The target was a DUF4242 domain-containing protein from Rhodobacterales.

Target sequence: MARKTYIAIHTYMSDEAKKQMLTTPYEEDKQTDVEWEERWTFDKCKCVEAWMGNDDFFFCHWEAEDEQDIHNALELNGLDQFCVTACYRIHSHIDTEALTGETRSYPPWKD

Starting nanobody, numbered sequentially along its chain: QVQLVESGGGLVQPGRSLRLSCAASGYVSSFMPMAWYRQAPGKQRELVASIVLTTITKYADSVKGRFTISRDNGKNTVYLQMNSLKPEDTAVYYCNVLGDKYWGQGTQVTVSS

The predicted pose of the binder on its target:
């Protein structure tokens, strides 16, 4: 099936979960960006970008056949033990670094 | 890019114990669950136990209290201690990372008098 664009919001379950997620890579295992890409690439979905600050949540851009594929991938990687995730379907995106001159389109007001 | 090698299977009598080991080559994050699955003849492969970090464990109801999963901290090795083995535990046991992506070759466990 064709992939859809989602933004996932990952909210840490607790201060301890946040601390474990943000400090373990520096203490126990370091991961290259190629290794990160591999663990987040699956037959039906892929996490293509992640935006992480130091707030109690972070965002990921997913391409997936269905929202459930994203939740399954999170479980396979163990993130479901540390974060609650909500996924939002994205119908329209604008990137001011890649303008085309085309007329702006907007998402449907209802699914 | 991840290879998994199981060891420790064999033939044992009911009530005895076995310890399975699985060594991973390549990168496995400590957050990624490492898991044991098993498949008996004519049945679907089922989760037996999984572990995240060294402390967050899940077990199938049929093995709770008898099997213990453990993992080397910061290492790519997972273990399954199987106590009080029953004939219904007979299966090929597989080590797993990232669901359908990486599986070991399997190790046969046979519990029989």
């Amino acid at each position: 099936m064709a992939r859809k664009t989602y933004i996932a919001i990952h909210t840490y379950m607790s201060d301890e979960a946040k601390k474990q997620m943000l400090t373990t890579p520096y203490e126990e295992d370091k991961q290259t960006d190629v290794e990160w890409e591999e663990r987040w690439t699956f037959d039906k979905c892929k996490c293509v970008e992640a935006w992480m600050g130091n707030d109690d949540f972070f965002f990921c851009h997913w391409e997936a056949e269905d929202e459930q594929d994203i939740h399954n991938a999170l479980e396979l990687n163990g993130l479901d033990q540390f974060c609650v995730t909500a996924c939002y379907r994205i119908h329209s995106h604008i990137d001011t670094e890649a303008l085309t001159g085309e007329t702006r389109s907007y998402p449907p007001w209802k699914d | 890019q991840v290879q998994l090698v199981e060891s420790g299977g064999g033939l044992v009598q009911p009530g005895r114990s076995l310890r399975l080991s699985c060594a991973a080559s390549g990168y496995v994050s400590s957050f990624m669950p490492m898991a044991w699955y098993r498949q008996a003849p004519g049945k679907q492969r089922e989760l037996v136990a999984s572990i995240v970090l060294t402390t967050i464990t899940k077990y199938a109801d049929s093995v709770k209290g008898r099997f213990t999963i453990s993992r080397d901290n910061g290492k790519n090795t997972v273990y399954l201690q199987m106590n009080s083995l029953k004939p219904e535990d007979t299966a090929v046991y597989y080590c797993n990372v990232l669901g359908d992506k990486y599986w070991g070759q399997g190790t046969q466990v046979t519990v029989s008098s």

All structures and effects on binding described here were predicted by computer, not measured in a laboratory.

The first design combined S30->G + L98->V + G99->L in the binder's CDR1 and CDR3 loops. The starting nanobody had no reliable placement on the target, so the old residues' contacts were unknown. In this variant, the predicted interaction was weakened. It could not be placed either, leaving no structural explanation.

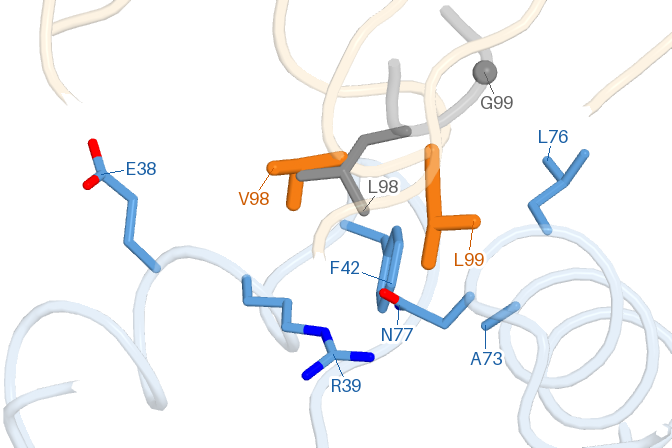
Binder mutations L98->V + G99->L near target R39, F42 and L76, with old side chains gray, new ones orange and target residues blue. Each close-up shows one of several predicted models, with close polar atoms joined by dashes; only those that persist from model to model count as bonds in the text.

S30->Y changed the CDR1 serine alone, again with no known contacts to go on. Grafting it onto the starting nanobody improved the predicted grip. Y30 rested against target E28 and D29, and its backbone hydrogen-bonded to D29. The broad ring probably helped the loop settle, and the mutation was kept.

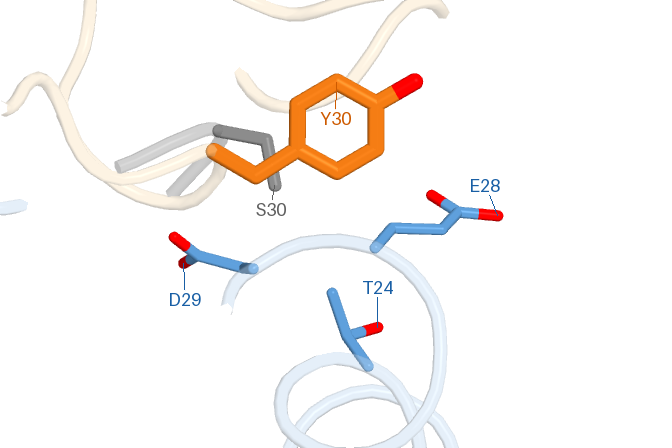
Binder S30->Y beside target T24, E28 and D29.

Next came Y27->F + L53->K + I56->V. Binder Y27 had hydrogen-bonded to target D29 and touched Q31 and E35. In CDR2, L53 and I56 had both met target F82, with I56 also reaching Q81. Owing to these mutations, the modelled complex weakened greatly and lost its defined arrangement. Removing a hydroxyl or putting a charge against F82 may have hurt, but neither was tested alone.

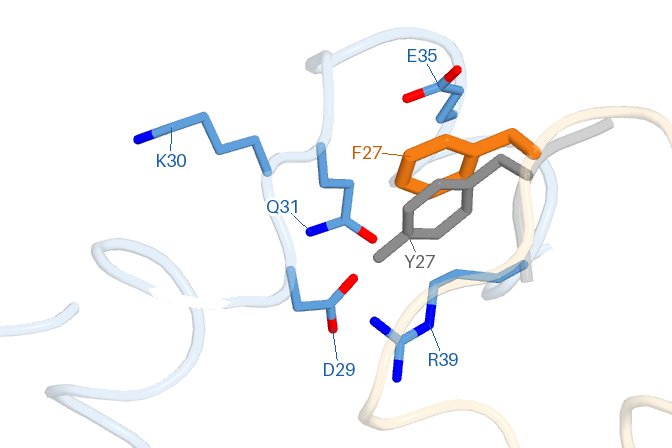
Binder Y27->F, overlaid on the earlier pose, near target D29, Q31 and E35.

D100->E lengthened a CDR3 residue that had no consistent contact with the target. Set against the best design so far, its predicted binding was far inferior. The binder could no longer be placed reliably, which the contacts did not explain.

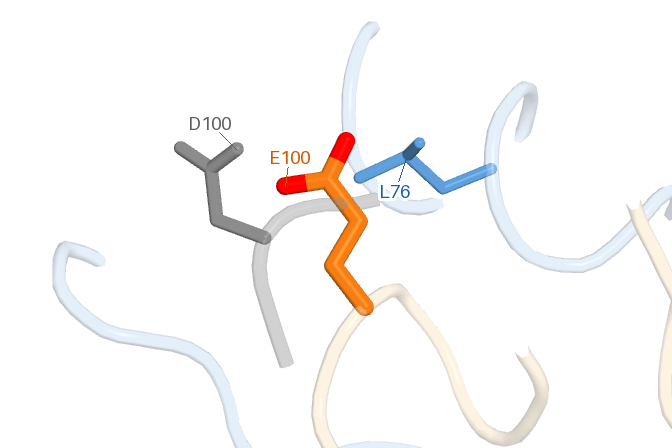
Binder D100->E near target L76.

L98->N replaced a CDR3 leucine nestled against target R39, F42 and L76. The variant lost predicted affinity, and its position became uncertain. A polar amide was probably a poor match for this largely oily patch.

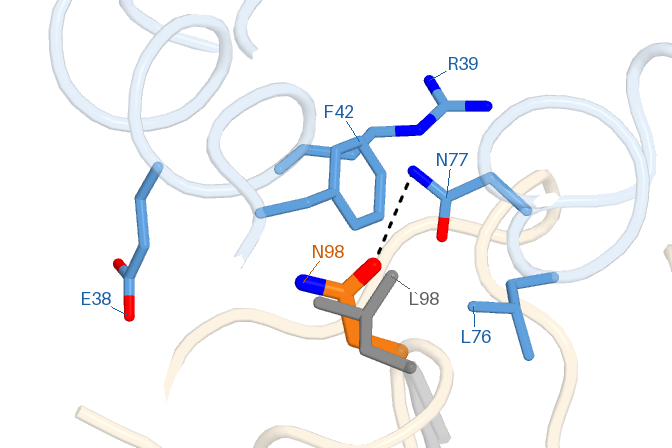
Binder L98->N among target R39, F42 and L76.

P33->R replaced a CDR1 proline lying against target L76, N77 and G78. In this variant, the computed interaction was strengthened. R33 formed a salt bridge with target D80, a hydrogen bond to the backbone of E75 and a backbone-to-backbone bond with L76, which it still touched. Binder F31 also gained a backbone bond with target G78. A long, positive side chain seemed to suit this acidic stretch, and R33 was carried forward with Y30.

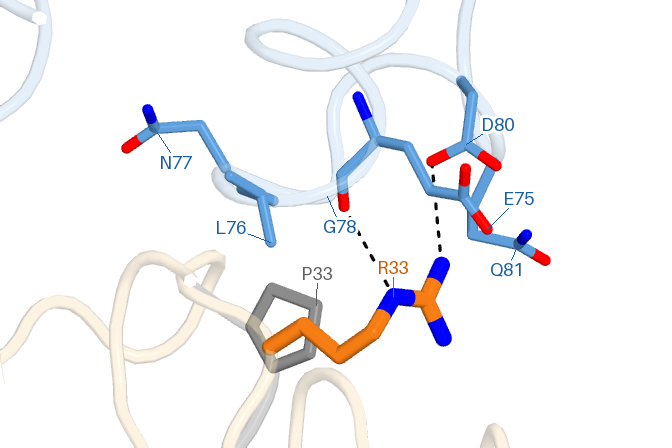
Binder P33->R beside target E75, L76 and D80.

L98->N was then tried on this background, where the leucine still met target R39, F42 and L76. Adding it to the best design so far loosened the predicted grip considerably. N98 retained only the F42 contact, suggesting that the shorter, polar side chain filled the site poorly.

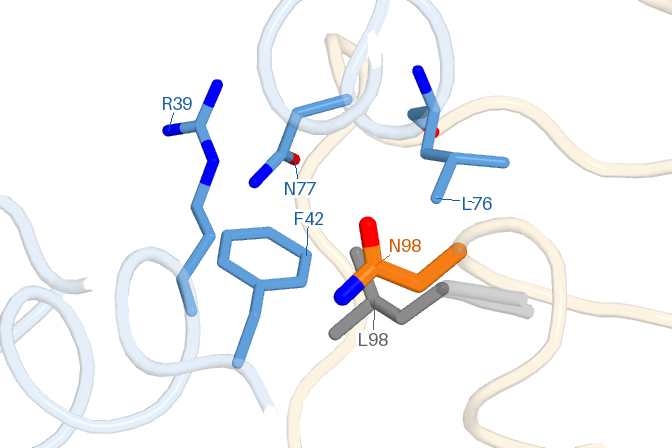
Binder L98->N with target R39, F42, L76 and N77.

G99->L put a side chain on a CDR3 glycine that had only grazed target L76. With this mutation, the modelled complex weakened sharply, and no dependable pose remained. The loop may have needed glycine's small size or backbone freedom.

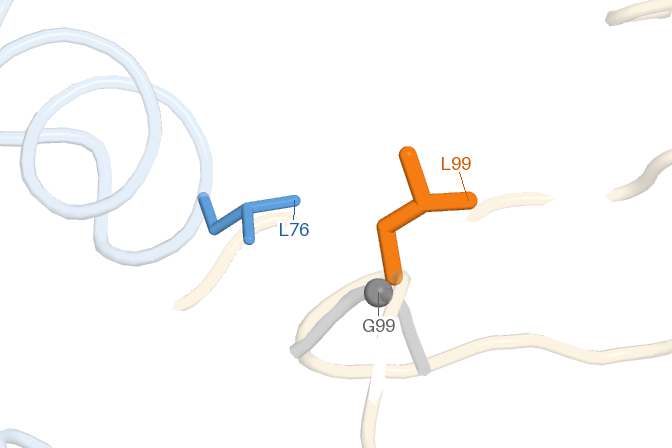
Binder G99->L near target L76.

R33->Y exchanged the arginine that engaged target E75, L76 and D80. Compared with the best design so far, its predicted binding was inferior. Y33 preserved the packing and backbone bond with L76 but lost the links to E75 and D80, so bulk alone apparently could not substitute for arginine.

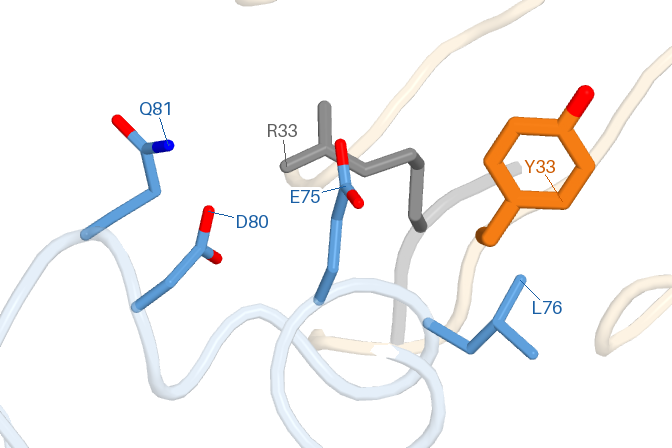
Binder R33->Y beside target E75, L76 and D80.

The next design carried S29->K + F31->V + Y102->K. Binder S29 had hydrogen-bonded to target D29 and R39, and binder Y102 to target E38. F31 had lain against target M21, T24 and F82 while bonding to G78 through its backbone. The variant lost much of its predicted affinity and had no clear placement. This design alone could not show which mutation was responsible.

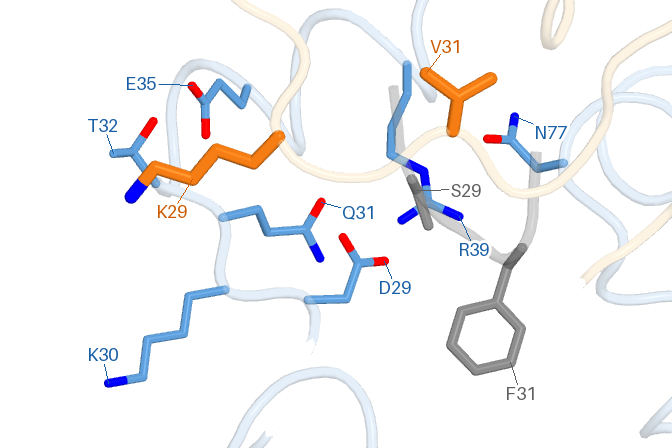
Binder S29->K + F31->V, overlaid on the earlier pose, near target D29, R39 and N77.

F31->L put a smaller hydrophobic residue in place of the ring that touched target M21, T24 and F82. In this variant, the predicted interaction was weakened. L31 reached the same neighbors but lost the backbone bond to target G78, and binder S29 lost its bond to target R39. A shift in how CDR1 sat was a possible cause.

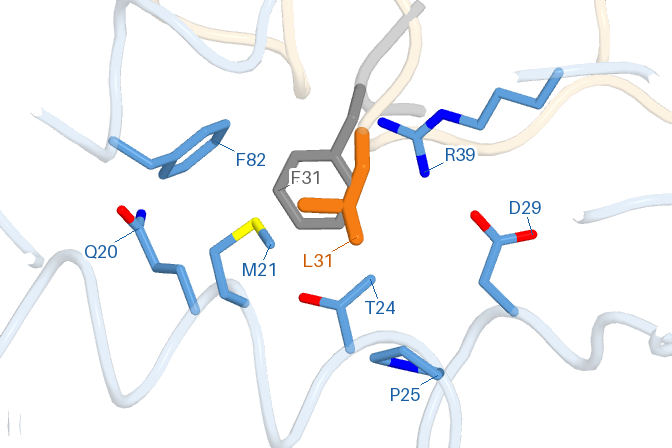
Binder F31->L among target M21, T24 and F82.

S29->K was then made alone, removing the serine that bonded to target D29 and R39. Grafting it onto the best design so far greatly loosened the predicted grip and left the pose unresolved. Lysine's positive charge may have been unwelcome beside R39, despite the acidic residues nearby.

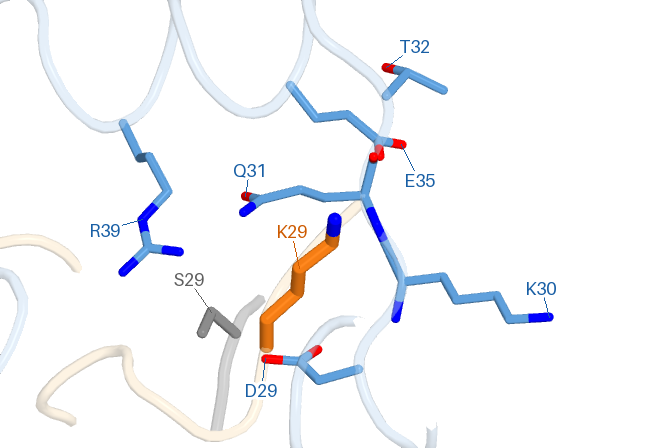
Binder S29->K, overlaid on the earlier pose, near target D29, E35 and R39.

S29->Y + M32->E + K101->H changed the same serine along with M32, which leaned on target R39, and K101. That lysine had made a salt bridge with target E38, bonded to the backbones of E38 and T41, and touched F42. Owing to these mutations, the computed complex weakened severely, with no trustworthy pose. Losing the lysine's network or the methionine's packing could each have contributed.

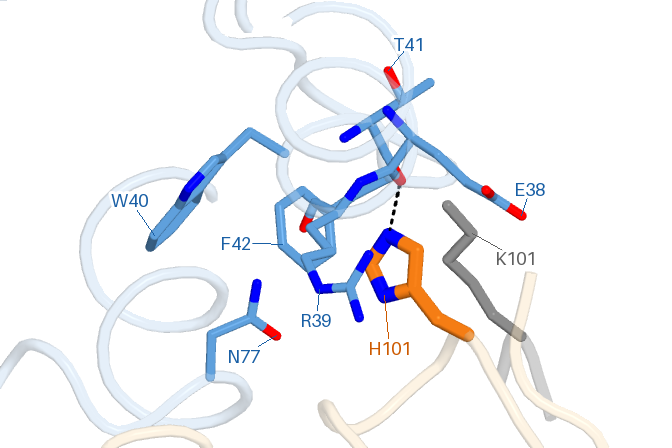
Binder K101->H near target E38, T41 and F42.

Y27->N + F31->N + L53->M followed. Binder Y27 had bonded to target D29 and Q31 and touched E35, F31 had engaged target M21, T24, G78 and F82, and L53 had also met F82. Set against the best design so far, the variant's predicted binding was superior. N27 hydrogen-bonded to target Q31, E38 and the backbone of E35. N31 bonded to target R39 while still touching F82, and M53 spanned target Q20 and F82. Binder S29 gave up its bonds to target D29 and R39. The new polar contacts and methionine's reach probably outweighed the losses, though no single mutation could be credited. All three were kept.

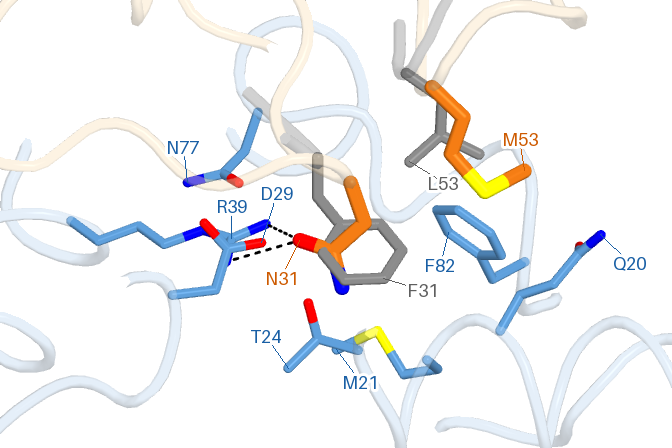
Binder F31->N + L53->M near target Q20, R39 and F82.

D100->E was revisited, with the aspartate still lacking a steady partner. The variant lost predicted affinity. E100 reached target F42, D43 and L76 and bonded to the backbone of D43, but this brought two negative charges together. That repulsion, along with hydrogen bonds lost by binder Q1 and N27, probably cost more than the added contact gained.

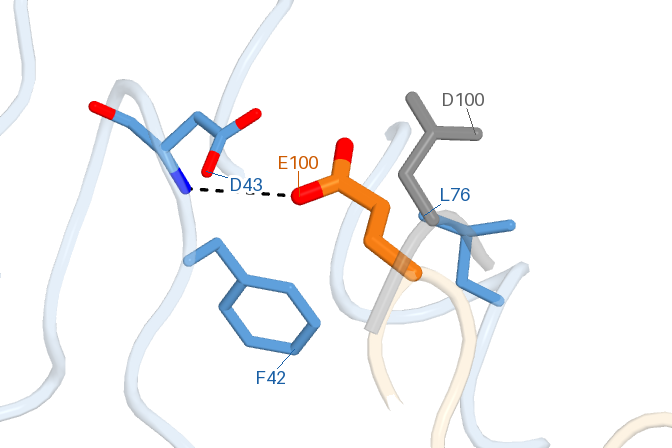
Binder D100->E beside target F42, D43 and L76.

L98->Q replaced the leucine, which by then rested on target R39 and N77. In this variant, the predicted interaction was much weakened. Q98 kept both contacts and added bonds to the backbones of target E38 and R39, while binder N31 lost touch with target F82. Burying an amide means stripping away its water, a cost the new bonds may not have repaid.

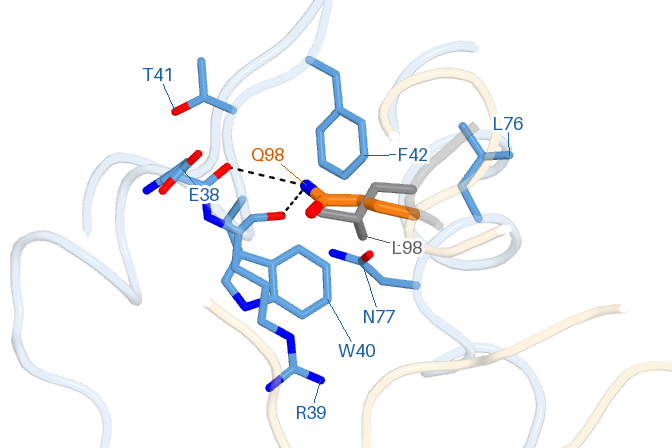
Binder L98->Q among target E38, R39 and N77.

S29->Y was made alone, at a serine now bonded to target Q31. Adding it to the best design so far improved the predicted grip, and it was kept. Y29 lay against target D29, Q31 and R39, and binder N31 gained a backbone bond to R39, although binder N27 lost its bonds to Q31 and E35. An uncharged ring apparently suited this site where lysine had not. The earlier loss with Y29 therefore probably came from its companion mutations or the different background.

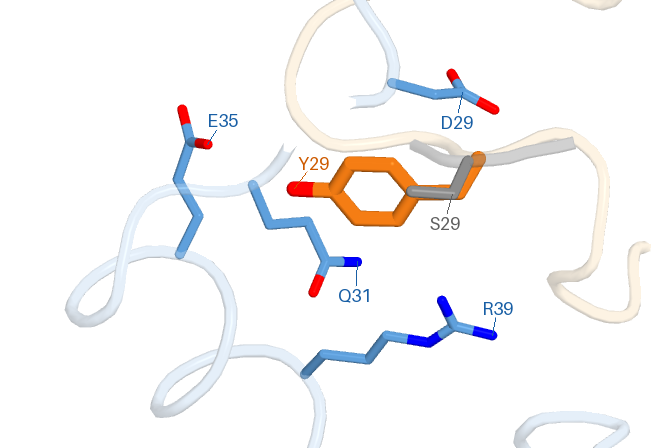
Binder S29->Y beside target D29, Q31 and R39.

The best design overall carried Y27->N + S29->Y + S30->Y + F31->N + P33->R + L53->M. It was predicted to bind far better than the start, with moderate confidence in its modelled interface.

Final sequence: QVQLVESGGGLVQPGRSLRLSCAASGNVYYNMRMAWYRQAPGKQRELVASIVMTTITKYADSVKGRFTISRDNGKNTVYLQMNSLKPEDTAVYYCNVLGDKYWGQGTQVTVSS

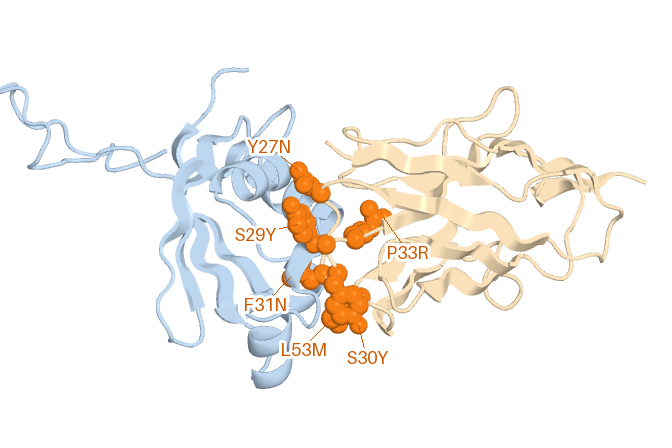
The whole final complex, with the target pale blue, the binder pale orange and the mutated side chains as orange spheres.

The predictions favored an interface built largely on the binder's CDR1, with tyrosines at 29 and 30 covering the target around P25, Y26, D29 and Q31. Arginine was preferred to proline or tyrosine at 33, near target L76 and N77, although its salt bridge to D80 was not among the final contacts. Binder N27, N31 and M53 were favored as a group, the amides bonding to target E38 and R39 and the methionine joining binder V52 against target F82.

In CDR3, the predictions favored hydrophobic leucine at 98 beside target F42, glycine at 99 and the shorter acid at 100. Binder K101 and Y102 supplied hydrogen bonds around target E38, but neither was tested alone. The modelled results argued against lysine at 29, leucine at 31, polar amides at 98, leucine at 99 and glutamate at 100, even where a mutation added hydrogen bonds.